Side-chain swaps in a minibinder for a bacterial macro domain

The target was a bacterial macro domain-containing protein.

Target sequence: MSIKIIQGDITSAAVDAIVNAANPTMLGGGGVDGAIHRAAGPQLLEACRKVPVINGVRCPFGEARITTAGKLPAKFVIHTAGPIYSQSAVPAEVLASSYRNALRLALGNGCKSIALPAISCGVYGYPLDEAAKIAVNVCLEGEFKCLDKIFYLFSEEVANVWLRELNRSM

Starting binder sequence: MTRYGVLYQENTEGRGYLVIIAYDAETGRQLALFAVEFPDDTEAEATRRFAAVLGLTAETPEELARLLARHSVDEVREAAERLRR

Computed backbone of the complex, before any changes:
């Protein structure tokens, strides 16, 4: 029943589920995705390969998938592909969907705590202020009030944007 | 009118893939999404191989995206499927 902002490495989060900012193939990438795969070890990629494939896609934009977490200090990794900002007609709706679907998977699997990144704010180009509003607003929805939500944000800039938005929304 | 975005990315094992997004140029609405793995190819090699299935010549994802605009979503889907076989 909380939202916390930590400037830190999400791979160190001791929580029930760690959310990965994945791409639609779910086979790893750069940024947070790369860090998560490196820390989890090869068992995470092995689990991702078992996720069903349609048109080469395991996780469409706005959707989420759950796997085991390998060597991470979490029970699960929840993978979500957020929108590519400039290529989505409705990026706010897609980003909200990514957060909602990740939170719903956590609840459906008995999680009490979840660690979240700034979805789509890397190479996918989502403006930080807009993304923070969406992320915080979704986390405040009553459906998720029993879940402890912790944003792990690597840079001071991103963490300050999320902190400012959280303070405004309270 | 259908437009395409094409992105090249590598996974943590260095295996490349192309992500292809079909969208309505007027509204920006996503019409389809495809991904094709190219585990042993560079960005240029993956691009050339996708293009060749459609009889096209492209060296970059951006160039491929422009050329794909002449093709329907079904044609691009079929090309992606051939490369996965």
């Amino acid at each position: 029943m909380s939202i916390k902002i930590i400037q830190g490495d999400i791979t160190s989060a001791a929580v029930d589920a760690i959310v990965n900012a994945a791409n639609p193939t779910m086979l790893g990438g750069g940024g947070v995705d790369g860090a998560i795969h490196r820390a989890a070890g090869p068992q995470l990629l092995e689990a991702c390969r078992k996720v069903p494939v349609i048109n080469g896609v395991r996780c469409p934009f706005g959707e989420a998938r759950i796997t085991t977490a390998g060597k991470l200090p979490a029970k699960f990794v929840i993978h979500t592909a957020g929108p590519i900002y400039s290529q989505s007609a409705v990026p706010a709706e897609v980003l909200a969907s990514s957060y909602r679907n990740a939170l719903r998977l956590a609840l459906g699997n008995g999680c009490k705590s979840i660690a979240l990144p700034a979805i789509s704010c890397g190479v996918y180009g989502y403006p930080l202020d807009e993304a923070a509003k969406i992320a915080v607003n979704v986390c405040l929805e009553g459906e998720f009030k029993c879940l402890d939500k912790i944003f792990y944000l690597f840079s001071e800039e991103v963490a300050n944007v999320w902190l400012r938005e959280l303070n405004r929304s309270m | 009118m259908t437009r395409y975005g094409v992105l090249y990315q590598e996974n943590t094992e260095g295996r490349g893939y192309l992500v292809i997004i079909a969208y309505d140029a007027e509204t920006g609405r996503q019409l389809a999404l495809f991904a094709v793995e190219f585990p042993d190819d560079t960005e240029a090699e993956a691009t050339r191989r996708f293009a060749a299935v459609l009889g096209l010549t492209a060296e970059t994802p951006e160039e491929l995206a422009r050329l794909l605009a002449r093709h329907s979503v079904d044609e691009v889907r079929e090309a992606a499927e051939r490369l996965r076989r």

Every structure and binding outcome described here came from computation rather than experiment.

1. The first mutant changed binder Phe34 to Leu, at a third-strand position that rested against the target's Asn55. When this swap went into the binder, predicted affinity held, and the starting design remained the incumbent. Leucine kept the Asn55 contact, suggesting that it did not require an aromatic ring.

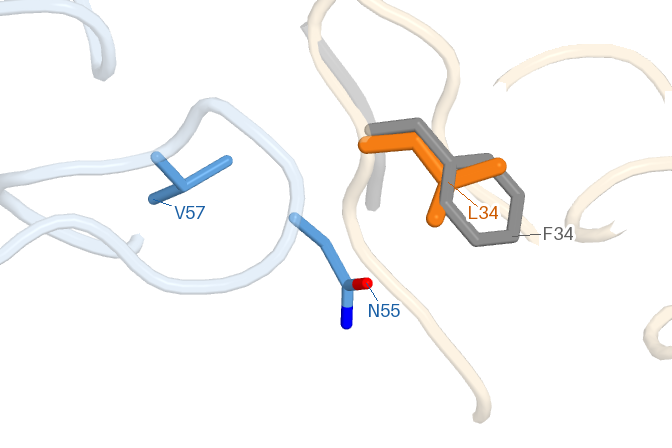
Phe34 to Leu, with the old side chain in gray, the new one in orange and target residues Asn55 and Val57 in blue. Dashes in these pictures mark polar contacts in a single prediction; the discussion ignores those that don't recur across predictions.

2. Binder Asn11 to Gln lengthened a first-strand side chain that lay against the target's Leu27. The target was predicted to be held about as tightly, and the swap was not kept. Glutamine only grazed target Thr25, Leu27, Gly28 and Gly29, so its extra reach apparently added little.

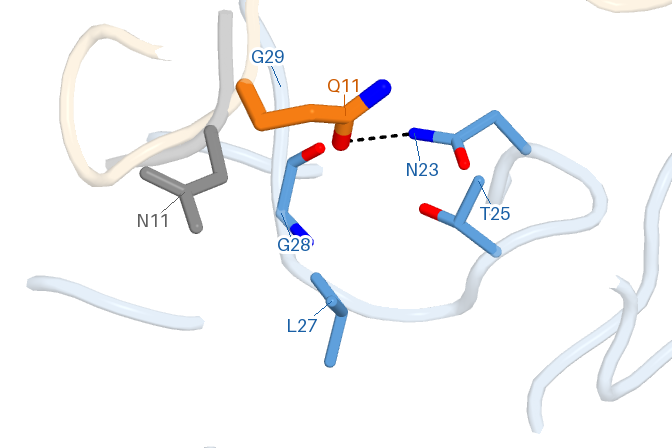
Asn11 to Gln, near target Thr25, Leu27, Gly28 and Gly29.

3. Arg15 to Lys altered a residue on the binder's second strand that had no consistent target contact. The modelled complex seemed about as tightly bound, and the incumbent stayed. Lysine found no lasting partner either. Elsewhere, binder Leu7 gained a contact with target Tyr124, while binder Glu13 lost one with target Leu45.

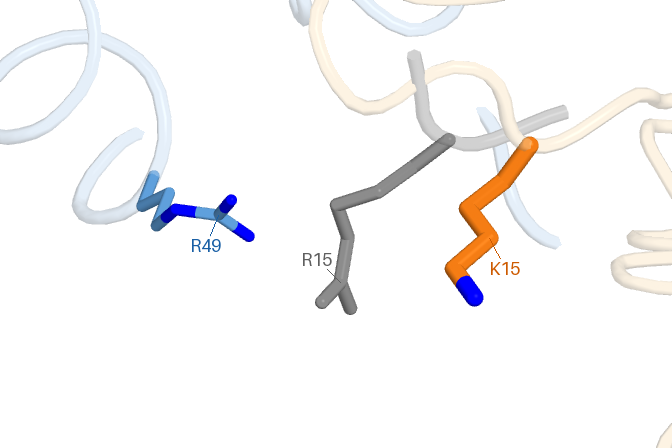
Arg15 to Lys, shown with target Arg49.

4. This mutant paired two binder loop swaps, Glu13 to Phe and Gln30 to Ile. Glu13 had touched target Leu45 and formed a salt bridge with Arg49, while Gln30 had only brushed target Phe61. With both in the binder, predicted affinity fell, and neither was kept. The mutant could not be placed reliably on the target. Losing the charge pair was a plausible cause, though the swaps were not separated.

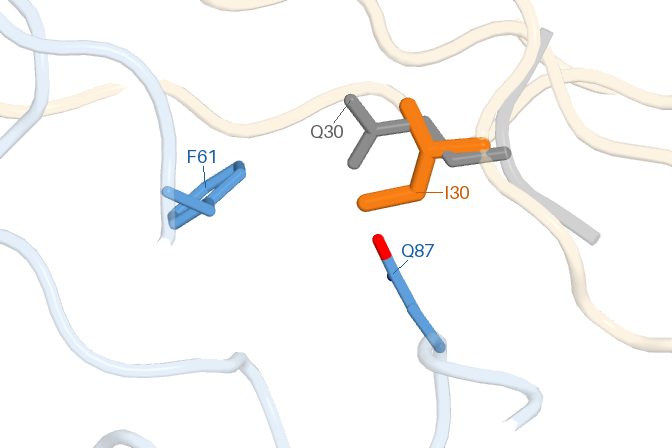
Gln30 to Ile, overlaid on the earlier design's pose, with target Phe61 and Gln87.

5. Thr12 to Ile changed a binder loop residue in light contact with target Leu27, Gly28, Gly29 and His37. The target was predicted to be held more tightly, and this mutant became the incumbent. Ile12 settled against target Gly28, His37 and Leu45, and its backbone hydrogen-bonded to that of Leu27. The larger, nonpolar side chain probably filled this patch better, seating the loop where the backbones could pair.

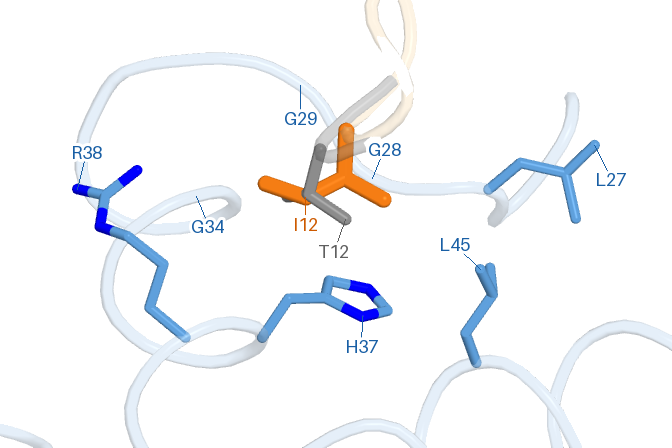
Thr12 to Ile, among target Leu27, Gly28, His37 and Leu45.

6. Next came binder Val6 to Gln with Phe34 to Ile. Val6, on the first strand, had made a backbone hydrogen bond to target Gln87, and Phe34 had leaned on target Asn55. The modelled complex seemed more loosely bound, so both swaps were dropped. No dependable binding arrangement emerged to explain why. Valine suits strands better than glutamine does, but isoleucine's branching might also have fitted poorly where leucine had been tolerated.

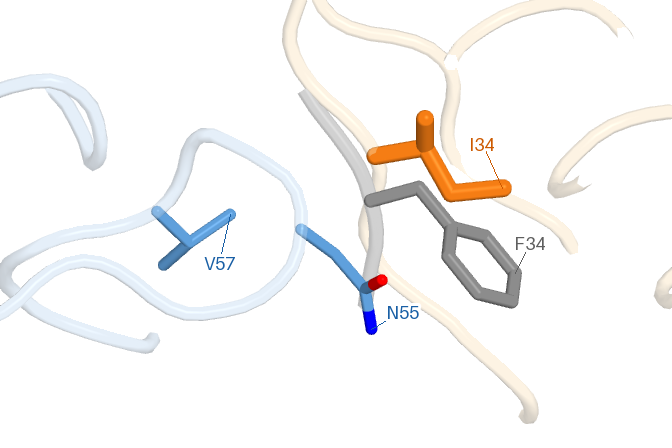
Phe34 to Ile, beside target Asn55 and Val57.

7. Binder Leu7 to Gly was combined with Ile12 to Pro. Leu7, on the first strand, had contacted target Ile84, while Ile12 had engaged target Leu27, Gly28, His37 and Leu45. When these swaps went in, predicted affinity fell sharply, and the incumbent stood. The mutant's position on the target was uncertain, and either swap could have been responsible. Glycine removes the side chain and loosens strands, while proline restricts the backbone and has no amide hydrogen to donate.

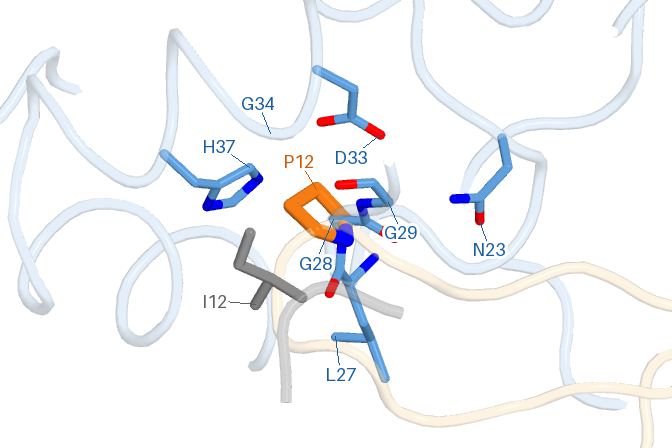
Ile12 to Pro, overlaid on the earlier design's pose, with target Leu27, Gly28 and His37.

8. Glu10 to Ala and Asn11 to Tyr changed neighbors on the binder's first strand. Glu10 had skimmed target Gly28 and Gly29, and Asn11 had sat against Leu27. The target was predicted to be held far more weakly, and the pair was discarded. The resulting structure was too uncertain to read contacts from. Tyrosine may have crowded the target loop, although the loss of glutamate could also have mattered.

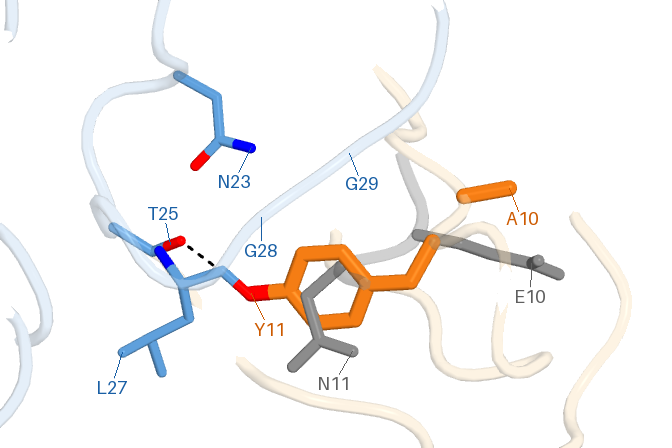
Glu10 to Ala and Asn11 to Tyr, near target Leu27, Gly28 and Gly29.

9. Val19 to Ile enlarged a residue on the binder's second strand that nestled against target Pro24 and Phe61. With this swap, the modelled complex seemed far more tightly bound, and Ile19 joined Ile12 in the incumbent. Isoleucine kept the same partners, and binder Val6 lost its hydrogen bond to target Gln87, so the contacts alone did not explain the gain. The extra carbon may have given a snugger fit against the two nonpolar rings.

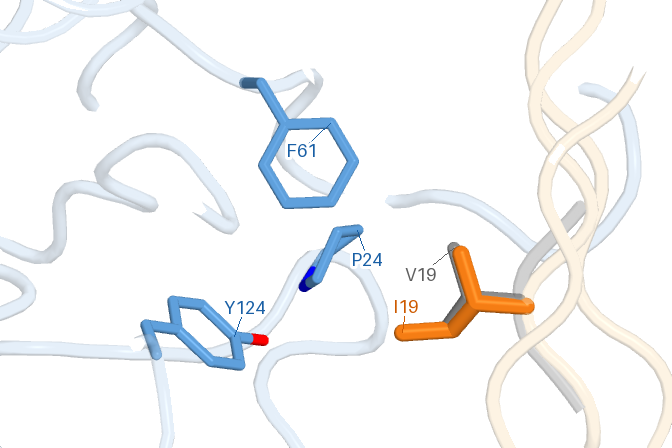
Val19 to Ile, with target Pro24, Phe61 and Tyr124.

10. Gln30 to Tyr put an aromatic ring at a binder loop position that had only just reached target Phe61. Once it was in the binder, predicted affinity dropped steeply, and glutamine stayed. No trustworthy placement on the target was found. One possibility was that the bulky, rigid ring could not be accommodated at this edge of the interface.

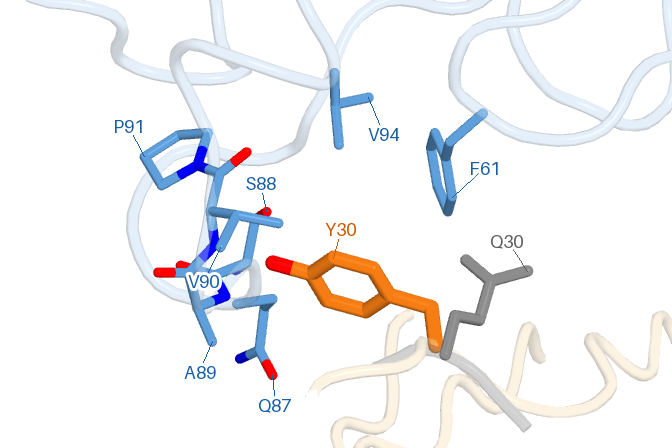
Gln30 to Tyr, overlaid on the earlier design's pose, with target Phe61, Gln87, Ala89 and Val90.

11. Binder Asn11 to Asp introduced a negative charge where the amide had touched target Leu27. The target was expected to be held about equally tightly, and the incumbent was unchanged. Aspartate preserved the contact, probably because its shape is so like asparagine's. Elsewhere, binder Arg15 came close to target Arg49, another positive charge, with no evident net cost.

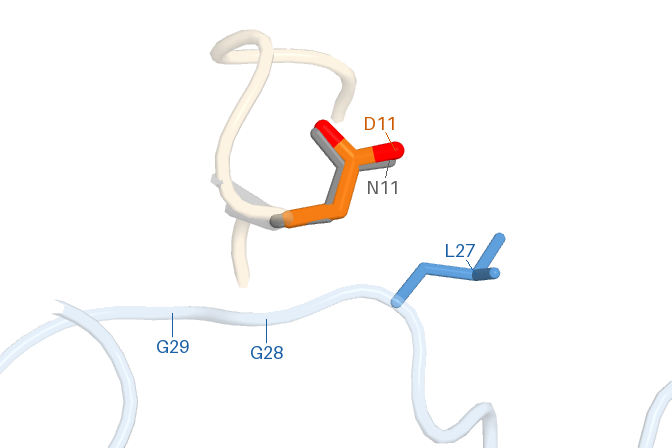
Asn11 to Asp, beside target Leu27, Gly28 and Gly29.

12. This mutant carried binder Tyr17 to Trp and Leu33 to Ser. Tyr17, on the second strand, had touched target Asn23 and Thr25 and hydrogen-bonded to Asn23. Leu33, on the third, had covered target Pro24, Val57, Pro60 and Phe61. The modelled complex seemed about as tightly bound, and neither swap was kept. Trp17 lay against target Thr25 and Leu27, while Ser33 made only glancing contacts. Binder Val6 regained its bond to target Gln87, and binder Gln9 and Ile19 reached target Asn23, so gains may have offset the lost nonpolar contact.

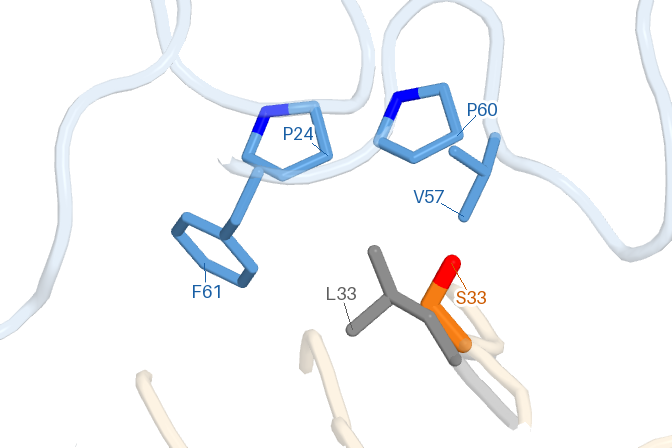
Leu33 to Ser, with target Pro24, Val57, Pro60 and Phe61.

13. Leu7 to His and Ile21 to Gln made the binder's first and second strands more polar. Leu7 had rested on target Ile84, and Ile21 on target Phe61. When both went in, predicted affinity rose greatly, and the mutant became the incumbent. His7 touched target Tyr124 as well as Ile84, while Gln21 kept the Phe61 contact and hydrogen-bonded to target Gln87. Binder Val6 also bonded to Gln87 again, and binder Gln9 and Tyr23 met target Asn23 and Ala89, respectively. This partly polar surface probably suited the new side chains, though neither swap could be credited alone.

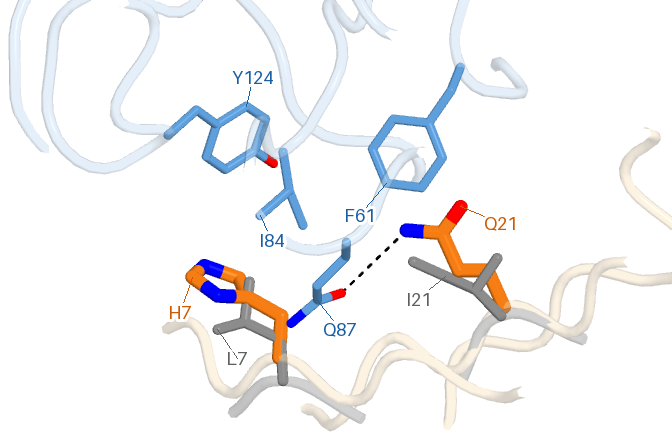
Leu7 to His and Ile21 to Gln, with target Phe61, Ile84, Gln87 and Tyr124.

14. Binder Tyr17 to Trp was then tried alone, in an incumbent whose tyrosine contacted only target Thr25. The target was predicted to be held about as firmly, so tyrosine remained. Tryptophan spanned target Thr25 and Leu27, but the broader ring apparently offered no net benefit.

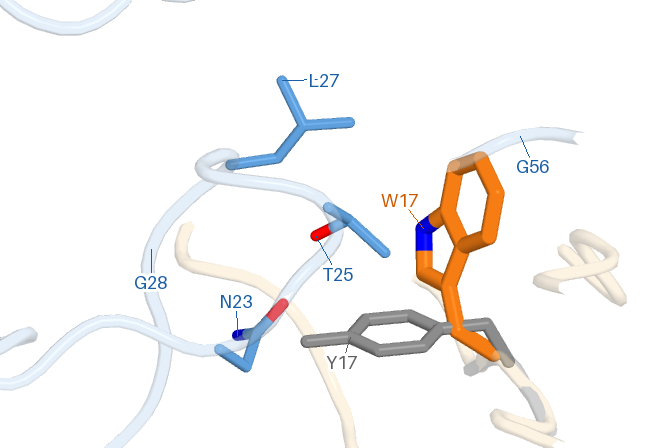
Tyr17 to Trp, near target Asn23, Thr25 and Leu27.

15. Binder Asn11 to Asp was repeated in the updated incumbent, where asparagine still lay against target Leu27. The computed complex seemed about as tightly bound, and the swap was left out. Aspartate again kept the contact, suggesting that a negative charge made little difference here.

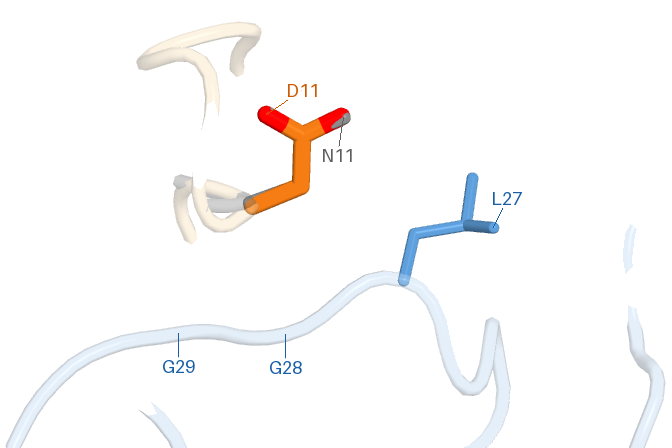
Asn11 to Asp, shown with target Leu27, Gly28 and Gly29.

16. Binder Gly28 to Leu added a side chain to a loop that had faintly touched target Ala89 and Val90. With leucine in the binder, predicted affinity held, and the incumbent kept its glycine. Leucine made fuller contact with both residues, but any benefit may have been cancelled by the loss of glycine's backbone freedom.

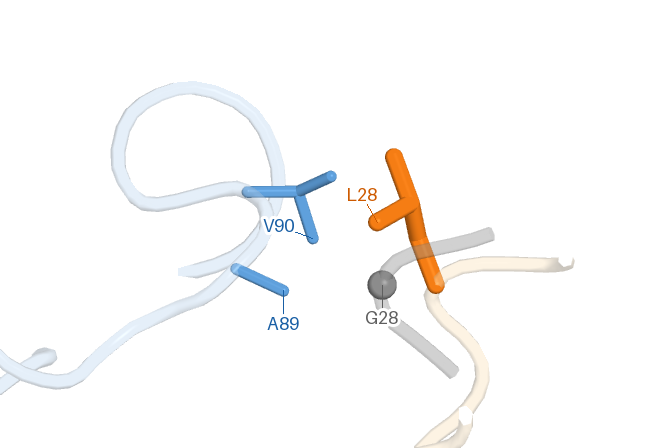
Binder Gly28 to Leu, beside target Ala89 and Val90.

17. Gln30 to Met replaced the binder loop residue that lightly brushed target Phe61. The target was predicted to be held about equally tightly, and the swap was not adopted. Methionine merely skimmed target Pro60 and Phe61. Being unbranched and flexible like glutamine, it may have fitted where tyrosine could not.

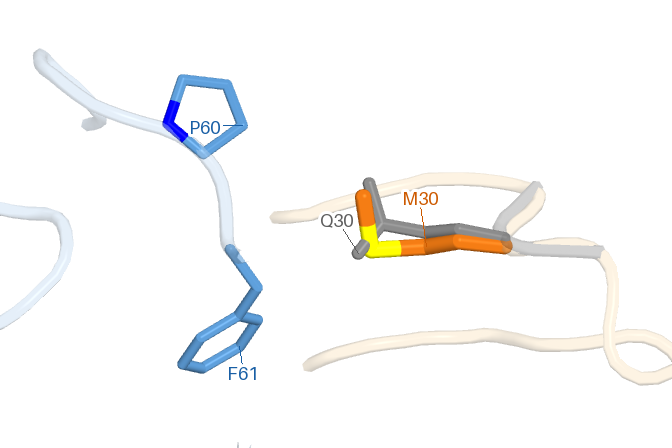
Gln30 to Met, near target Pro60 and Phe61.

The best design overall was mutant 13, which carried Leu7 to His, Thr12 to Ile, Val19 to Ile and Ile21 to Gln. It was predicted to bind far more tightly than the starting design.

Final binder sequence: MTRYGVHYQENIEGRGYLIIQAYDAETGRQLALFAVEFPDDTEAEATRRFAAVLGLTAETPEELARLLARHSVDEVREAAERLRR

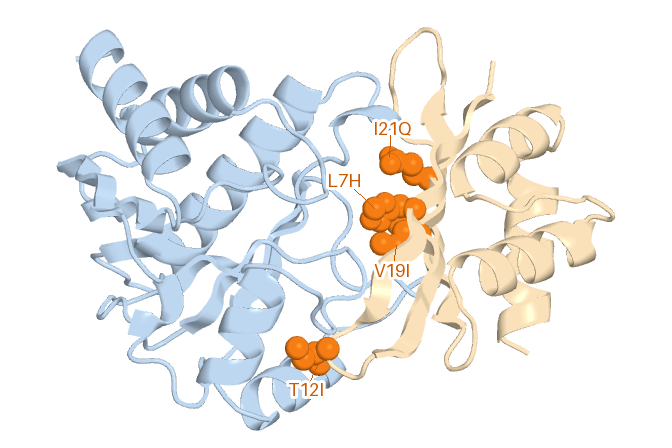
The whole final complex, with the target in pale blue, the binder in pale orange and side chains that differ from the start as orange spheres.

The predictions favored isoleucine at two binder positions: 12, against target His37 and Leu45 with a backbone bond to Leu27, and 19, against target Pro24 and Phe61. They also favored binder His7 and Gln21 as a pair, the ring meeting target Ile84 and Tyr124 and the amide bonding to target Gln87. Around these, binder Glu13 formed a salt bridge with target Arg49, and binder Ala35 and Arg84, neither of them varied, hydrogen-bonded to the backbone of target Asn55. Binder Leu33 covered a nonpolar patch, although serine was tolerated there alongside Trp17.

Similar side chains at binder positions 11, 15 and 17, or leucine at 28 or 34, changed predicted binding little. The clearest thing to avoid was tyrosine at 30, where the predictions favored a slim, flexible side chain. They also disfavored four binder combinations whose members were never tested alone: Gly7 with Pro12 and Ala10 with Tyr11 most strongly, followed by Phe13 with Ile30 and Gln6 with Ile34.